# Side-chain changes in a minibinder against an archaeal PadR family regulator

The target is a PadR family transcriptional regulator from Archaea.

Target sequence: MDAQKRVDVEMARRPDAVSELRRGALELALLAFIAREPSFSGAILDGLAAATNGGMALTEGSLYPALGRLEKNGMLEPEWRKEVEGRRARKYYSLTEAGKERLEQLSAAWVELADGMQELIGGED

Starting binder: SLEGMSLEELKAEAIRAAREYEKNLSEEDRRDMLKEVKEEIAQIEDMTEEQKLEQLRNLIRFLQENA

The predicted pose of the binder on its target:
């Protein structure tokens, strides 16, 4: 790869490290957040960023496709509700039984992975 | 009835139903509602044809019943 082509490839491959790690945790984070209570997209955007100190701050462009995939795959159940204040209809999501099972699976896998990675990259010994 | 409509007819009917629903909303609420319906239409695009039809029918019924 010549020098100019290498620079172009490197520029195209510069997502920040947090965003790269975040992508792998997105399904878990959405299921975990929604499991706390039924939630609409705006509440998820704001609440997930707050709950993770900005670690899982999402954009609408990443959130909506992820919610759609989870709904298509049977992990989320949608419900349209009329807001009391403002009188808007909003689409709320809750976990299906399959969604709850998936959350348990991903949560256990996350804990195991996180413990192993912590030992690998920064364990005292 | 909604069960006889094609996917494109249901998309158009969802927009129409959202506008009828908005007649009693403030202007700021009305813009948010139409945005939500358009986002739903876009969000379901990757679903199966059966799922798209079901989701649009559910949305339209909700809007009609609560207008």
């Amino acid at each position: 790869m010549d020098a100019q082509k290498r620079v172009d490839v490197e520029m195209a491959r510069r997502p920040d490290a947090v965003s790269e790690l975040r992508r792998g945790a997105l399904e878990l984070a959405l299921l975990a957040f929604i499991a706390r209570e039924p939630s609409f997209s705006g509440a998820i955007l704001d609440g997930l960023a707050a709950a993770t100190n900005g670690g899982m701050a999402l954009t609408e462009g990443s959130l909506y496709p992820a919610l759609g995939r989870l709904e298509k795959n049977g992990m989320l159940e949608p419900e349209w509700r009329k807001e009391v204040e403002g009188r808007r209809a909003r689409k709320y999501y809750s976990l299906t039984e399959a969604g709850k099972e998936r959350l348990e699976q991903l949560s256990a896998a996350w804990v195991e992975l996180a413990d192993g990675m912590q030992e690998l990259i920064g364990g005292e010994d | 009835s909604l069960e006889g409509m094609s996917l494109e007819e249901l998309k158009a009917e969802a927009i129409r139903a959202a506008r009828e629903y908005e007649k009693n909303l403030s202007e700021e609420d009305r813009r948010d509602m139409l945005k939500e319906v358009k986002e739903e239409i876009a969000q379901i695009e990757d679903m199966t044809e059966e799922q798209k039809l079901e989701q649009l029918r559910n949305l339209i019924r909700f809007l009609q019943e609560n207008a």

Every structure and binding effect described here is a computational prediction, not a measurement.

## Step 1: Asp32→Tyr/Phe62→Ser

With Asp32→Tyr/Phe62→Ser, the binder is predicted to grip the target far worse than the starting design. Asp32 originally forms a salt bridge with target Arg88, while Phe62 lies against target Trp80, Arg81, Lys82 and Ala89. The variant cannot be placed reliably, and losing either the charge or the ring could be responsible.

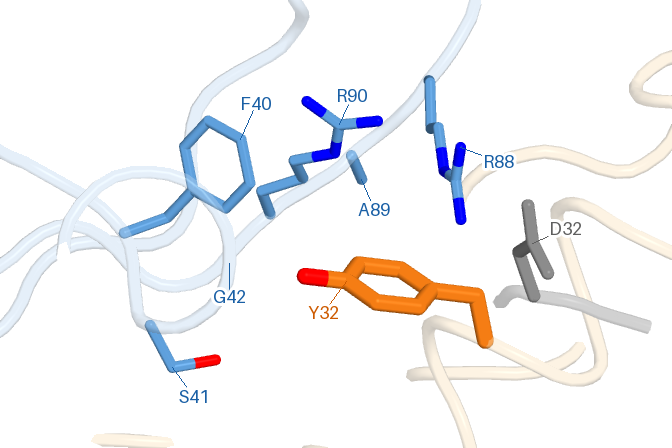
Asp32→Tyr, with the old side chain in gray, the new one in orange, and target residues including Arg88 and Arg90 in blue. Here and below, any dashes link polar atoms that lie close in one sampled model; the text counts only contacts that most of the models share.

## Step 2: Gln43→Ile/Gln55→Ser

Assessed computationally, Gln43→Ile/Gln55→Ser far outperforms the starting design and becomes the current lead. In helix 2, Gln43 touches target Gly68 and hydrogen-bonds to Tyr93; isoleucine instead nestles against the target's Tyr64 and Leu67. Binder Glu39 also gains a hydrogen bond to target Ser41. Position 55 only grazes the target either way, so hydrophobic packing at 43 is the likelier explanation, though neither change is tested alone.

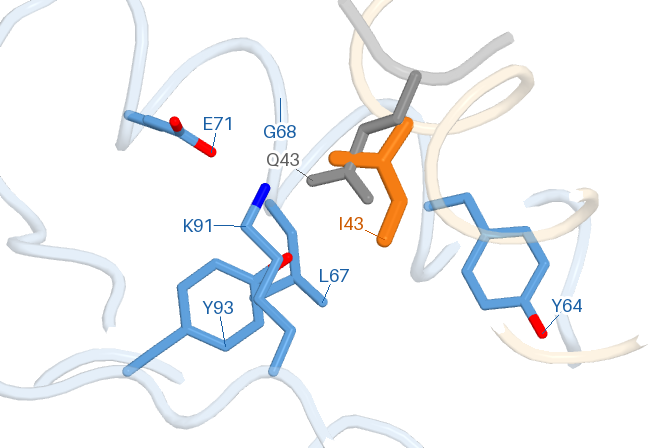
Gln43→Ile with target Tyr64, Leu67, Gly68 and Tyr93.

## Step 3: Glu36→Gln/Met47→Tyr

If Glu36→Gln/Met47→Tyr is engineered into the current lead, the target is expected to find it a looser partner. Gln36 trades a salt bridge with target Arg90 and contact with Trp80 for a hydrogen bond to the Ala89 backbone. In the loop after helix 2, Tyr47 leaves target Gly68, reaches Lys72 and hydrogen-bonds to Glu71. The new bonds apparently do not repay the losses, but the two effects cannot be separated.

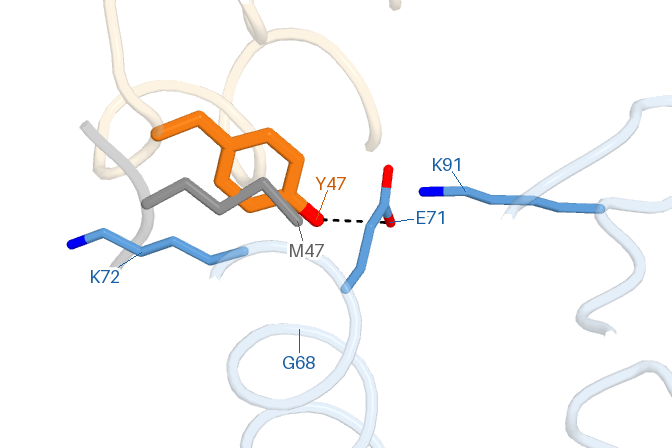
Met47→Tyr with target Gly68, Glu71 and Lys72.

## Step 4: Phe62→Trp

Predicted binding with Phe62→Trp worsens. This helix 3 position keeps the same target neighbors and adds a hydrogen bond to the backbone of target Trp80, while binder Asn66 gains a backbone hydrogen bond with target Lys82. These contacts do not explain the decline; perhaps the larger ring fits less comfortably.

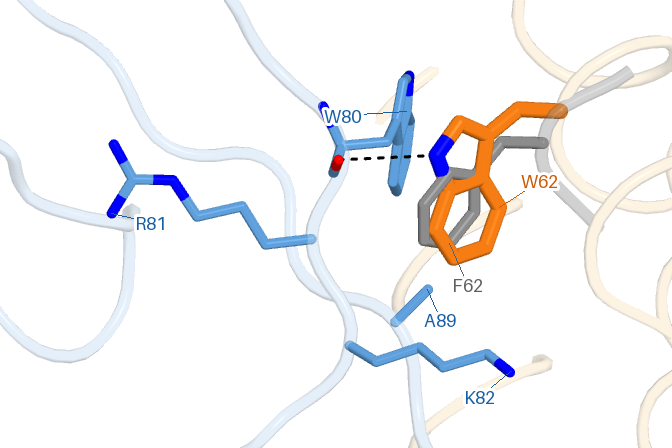
Phe62→Trp with target Trp80, Arg81, Lys82 and Ala89.

## Step 5: Lys35→His

With Lys35→His, the modelled grip is about the same, and the change is not kept. Lysine only brushes target Glu60, and histidine makes similarly glancing contact with Glu60 and Tyr64. This helix 2 position seems peripheral.

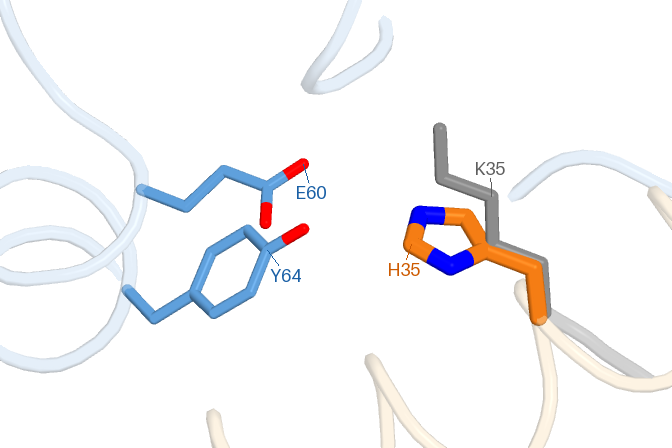
Lys35→His with target Glu60 and Tyr64.

## Step 6: Glu36→Tyr

The Glu36→Tyr variant underperforms the current lead in the prediction. Tyrosine still leans on target Trp80 but gives up both the packing and the salt bridge with Arg90. As glutamine also loses that bridge in step 3, the negative charge probably matters here.

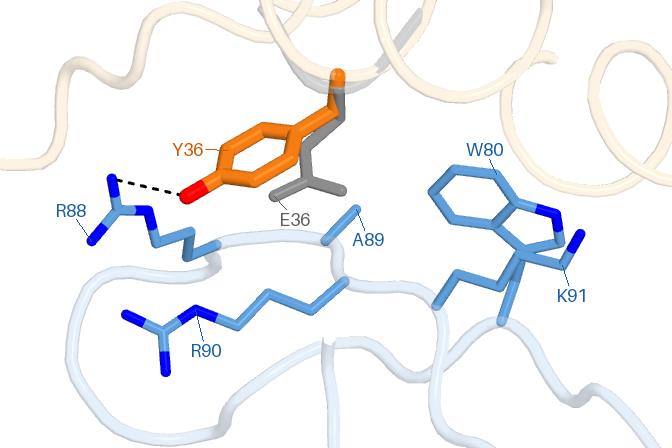
Glu36→Tyr with target Trp80 and Arg90.

## Step 7: Ile43→Phe

Build in Ile43→Phe, and the target is predicted to find the binder a looser partner. The ring retains target Tyr64 and Leu67 and adds Gly68, but the salt bridges from binder Asp29 and Glu36 to target Arg88 and Arg90 disappear. The extra bulk may shift helix 2 enough to disturb those distant pairs.

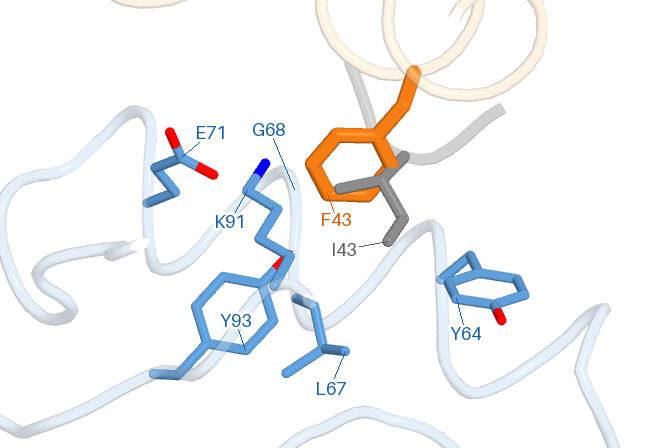
Ile43→Phe with target Tyr64, Leu67 and Gly68.

## Step 8: Asp46→Tyr

Computed binding with Asp46→Tyr improves, making this the current lead. At the end of helix 2, Asp46 has only a backbone hydrogen bond with target Lys72. Tyrosine instead covers target Tyr64, Pro65 and Gly68, and binder Thr48 picks up contact with Lys72. Glycine leaves an open patch on a helix, which plausibly suits a flat ring.

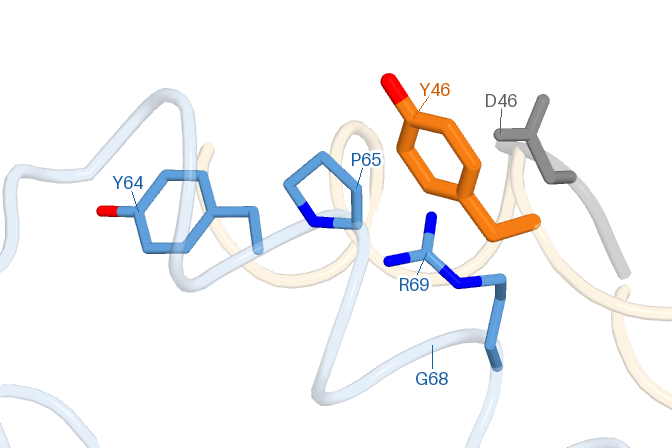
Asp46→Tyr with target Tyr64, Pro65 and Gly68.

## Step 9: Tyr21→Asp/Ala42→Pro

With Tyr21→Asp/Ala42→Pro, the binder is expected to grip far worse. In helix 1, position 21 loses its hydrogen bond to the backbone of target Arg87. Pro42 still meets target Tyr64, but proline tends to distort helices, which may be why binder Glu39 and Tyr46 let go of target Ser41 and Tyr64, respectively. Either change could drive the drop.

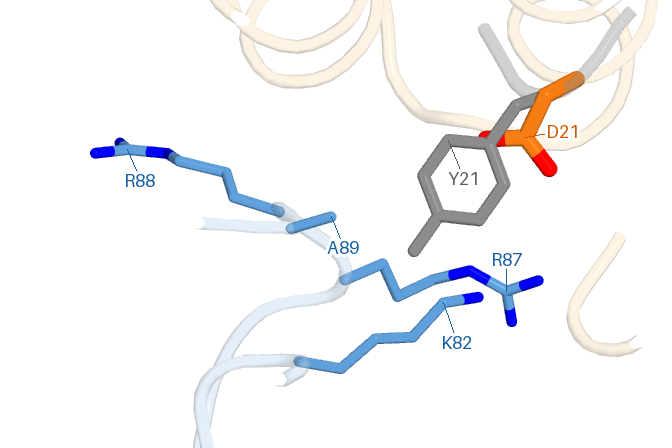
Tyr21→Asp with target Lys82, Arg87 and Ala89.

## Step 10: Asp29→Leu/Glu36→Asp

When modelled, Asp29→Leu/Glu36→Asp falls short of the current lead. Leu29 exchanges a salt bridge with target Arg88 for contact with Gly86. The binder's Asp36 now pairs with Arg88 and abandons target Trp80 and Arg90. Glutamate's longer reach may therefore matter, although the charge lost at 29 clouds the comparison.

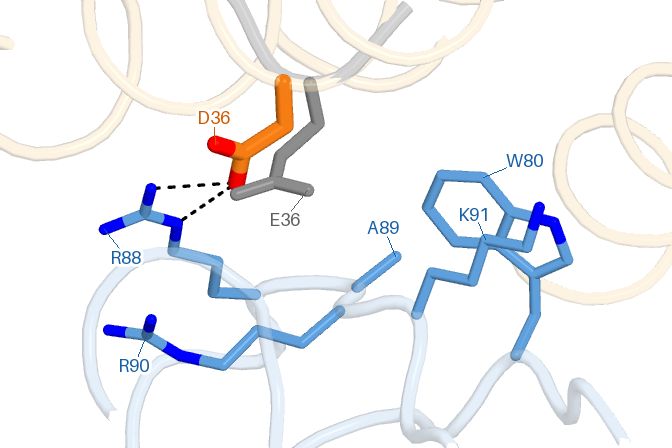
Glu36→Asp with target Trp80, Arg88 and Arg90.

## Step 11: Tyr46→Phe/Met47→Phe

If Tyr46→Phe/Met47→Phe is introduced, the predicted result is a far looser partner. Phe46 retains only target Pro65, while Phe47 spreads over target Gly68, Glu71 and Lys72. Binder Ile43 and Thr48 lose target Leu67 and Lys72, respectively, suggesting that the pair unsettles the surrounding packing.

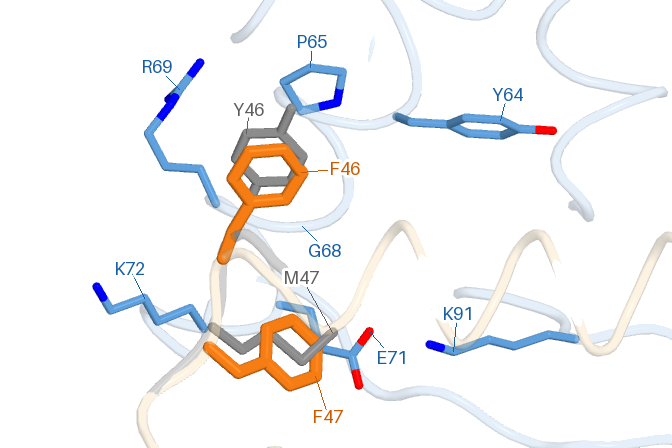
Tyr46→Phe/Met47→Phe with target Tyr64, Pro65, Gly68, Glu71 and Lys72.

## Step 12: Gln51→Val

Predicted binding with Gln51→Val worsens sharply. From helix 3, Gln51 rests against target Lys72 and hydrogen-bonds to its backbone. Valine makes no lasting contact, presumably because it is too short and lacks the amide needed for that bond.

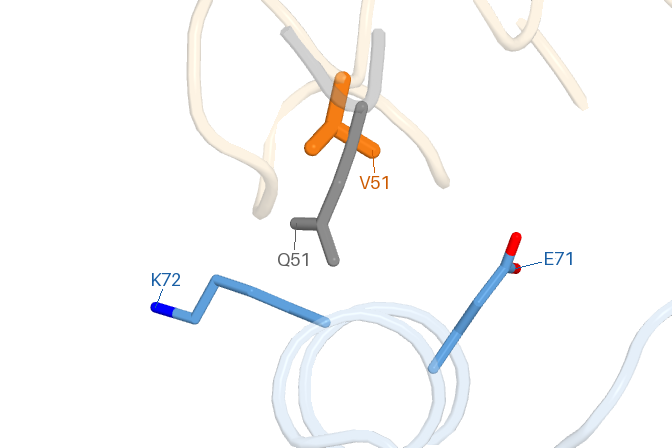
Gln51→Val with target Glu71 and Lys72.

## Step 13: Tyr46→Arg

With Tyr46→Arg, the computed grip is far weaker. Arginine vacates target Tyr64, Pro65 and Gly68 and merely skims Lys72, with which binder Thr48 also loses contact. A flexible, positive side chain seems a poor substitute for the ring, especially near the target's own Arg69 and Lys72.

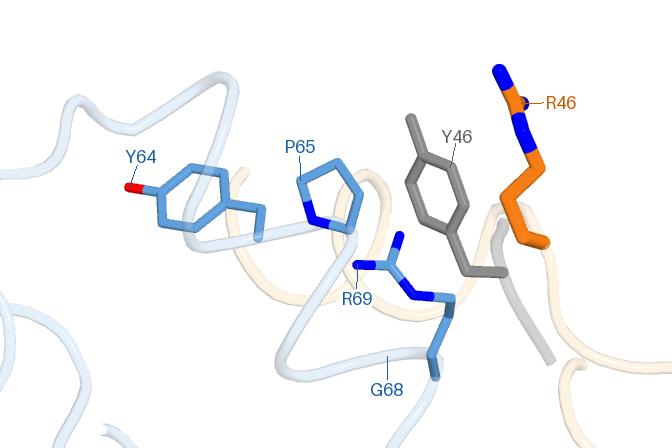
Tyr46→Arg with target Tyr64, Pro65, Gly68 and Arg69.

## Step 14: Leu59→Val/Phe62→Arg

Assessed by prediction, Leu59→Val/Phe62→Arg falls far behind the current lead. Both original helix 3 residues press against target Trp80. The variant has no dependable bound arrangement, so its contacts are unknown, but shortening one side chain and charging the other likely spoils this hydrophobic cluster.

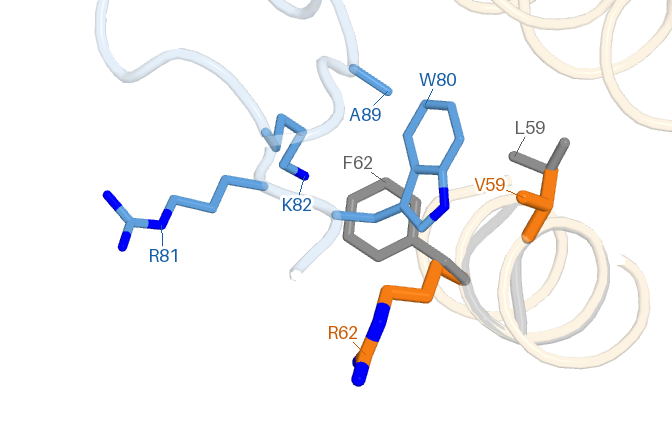
Leu59→Val/Phe62→Arg laid onto the earlier design's pose, with target Trp80, Arg81, Lys82 and Ala89.

## Step 15: Glu22→Thr

If Glu22→Thr is engineered in, the target is expected to find the binder a tighter partner, and this becomes the current lead. Neither residue at this helix 1 position touches the target consistently, and elsewhere binder Asp29 simply loses its packing against target Arg88. The contacts leave the gain unexplained.

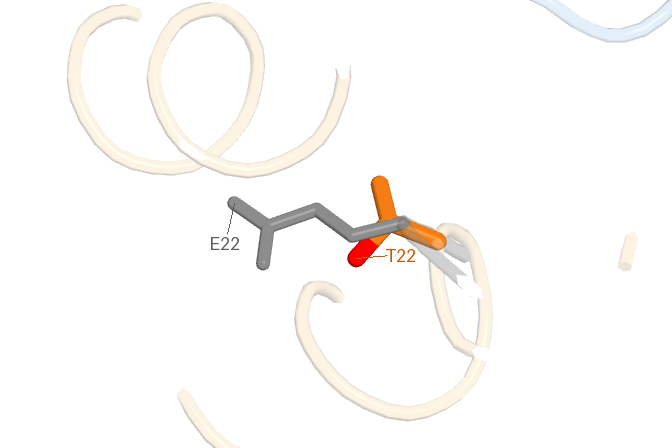
Glu22→Thr, with no target residue close enough to draw.

## Step 16: Met47→Phe

Modelled binding with Met47→Phe worsens greatly. Both side chains contact target Gly68 and Glu71, but binder Thr48 again loses target Lys72. Flexible methionine may fit this loop in a way that a rigid ring cannot. This change could thus account for step 11 by itself, leaving the effect of Phe46 unresolved.

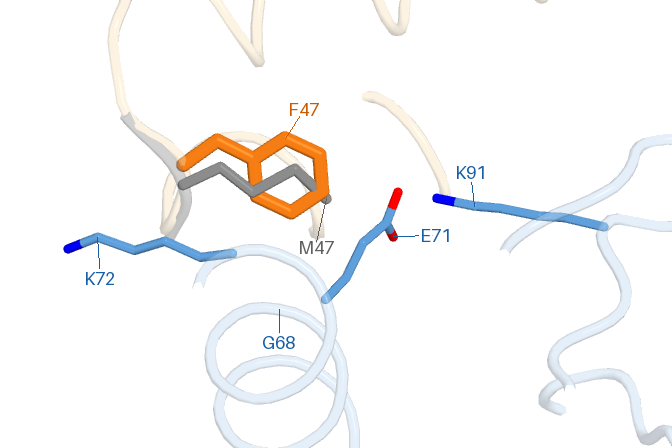
Met47→Phe with target Gly68, Glu71 and Lys72.

## Step 17: Glu40→Trp

With Glu40→Trp, the binder is predicted to hold the target far less well. In helix 2, Glu40 lies against target Trp80 and Lys91 and forms a salt bridge with the lysine. No trustworthy placement emerges for the variant; lost charge and added bulk are both plausible causes.

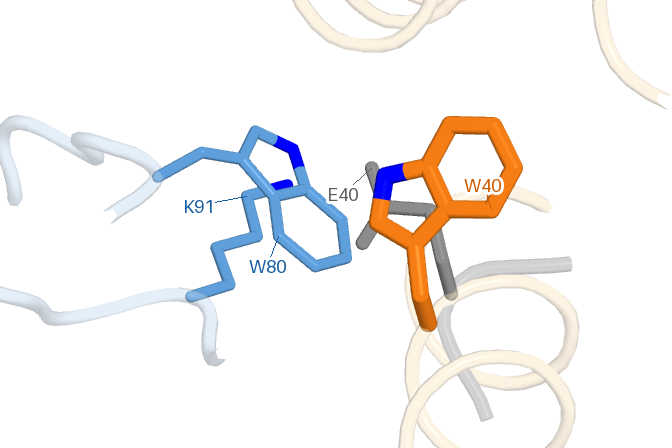
Glu40→Trp with target Trp80 and Lys91.

## The best design and what the predictions favor

The best design is the one from step 15, carrying Glu22→Thr/Gln43→Ile/Asp46→Tyr/Gln55→Ser. It is predicted to bind far better than the starting design, with a confidently modelled interface.

Final sequence: SLEGMSLEELKAEAIRAAREYTKNLSEEDRRDMLKEVKEEIAIIEYMTEEQKLESLRNLIRFLQENA

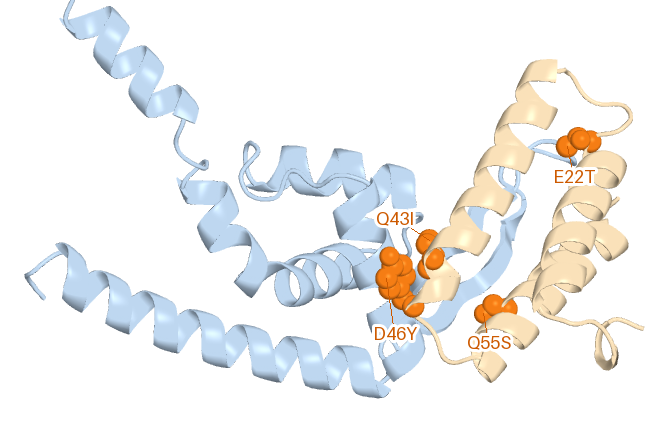
The final complex, with the target in pale blue, the binder in pale orange, and side chains that differ from the start as orange spheres.

Along the target's helical surface from Tyr64 to Lys72, the predictions favor a binder with a medium-sized aliphatic residue at 43, tyrosine at 46, flexible methionine at 47 and a hydrogen-bonding glutamine at 51. Over the target's strands, they favor binder Leu59 and Phe62 against Trp80, with glutamates at 36 and 40 reaching target Arg90 and Lys91. In the final model, binder Glu28, Asp29 and Asp32 add salt bridges to target Arg88 or Arg90.

The predictions argue against aromatic residues at binder positions 36, 40, 43 and 47, arginine at 46, valine at 51 and tryptophan at 62. Proline within helix 2 and polar residues at 62 also look unfavorable, though they appear only in paired changes. Overall, matching size and preserving charge pairs appears to count for more than adding contacts.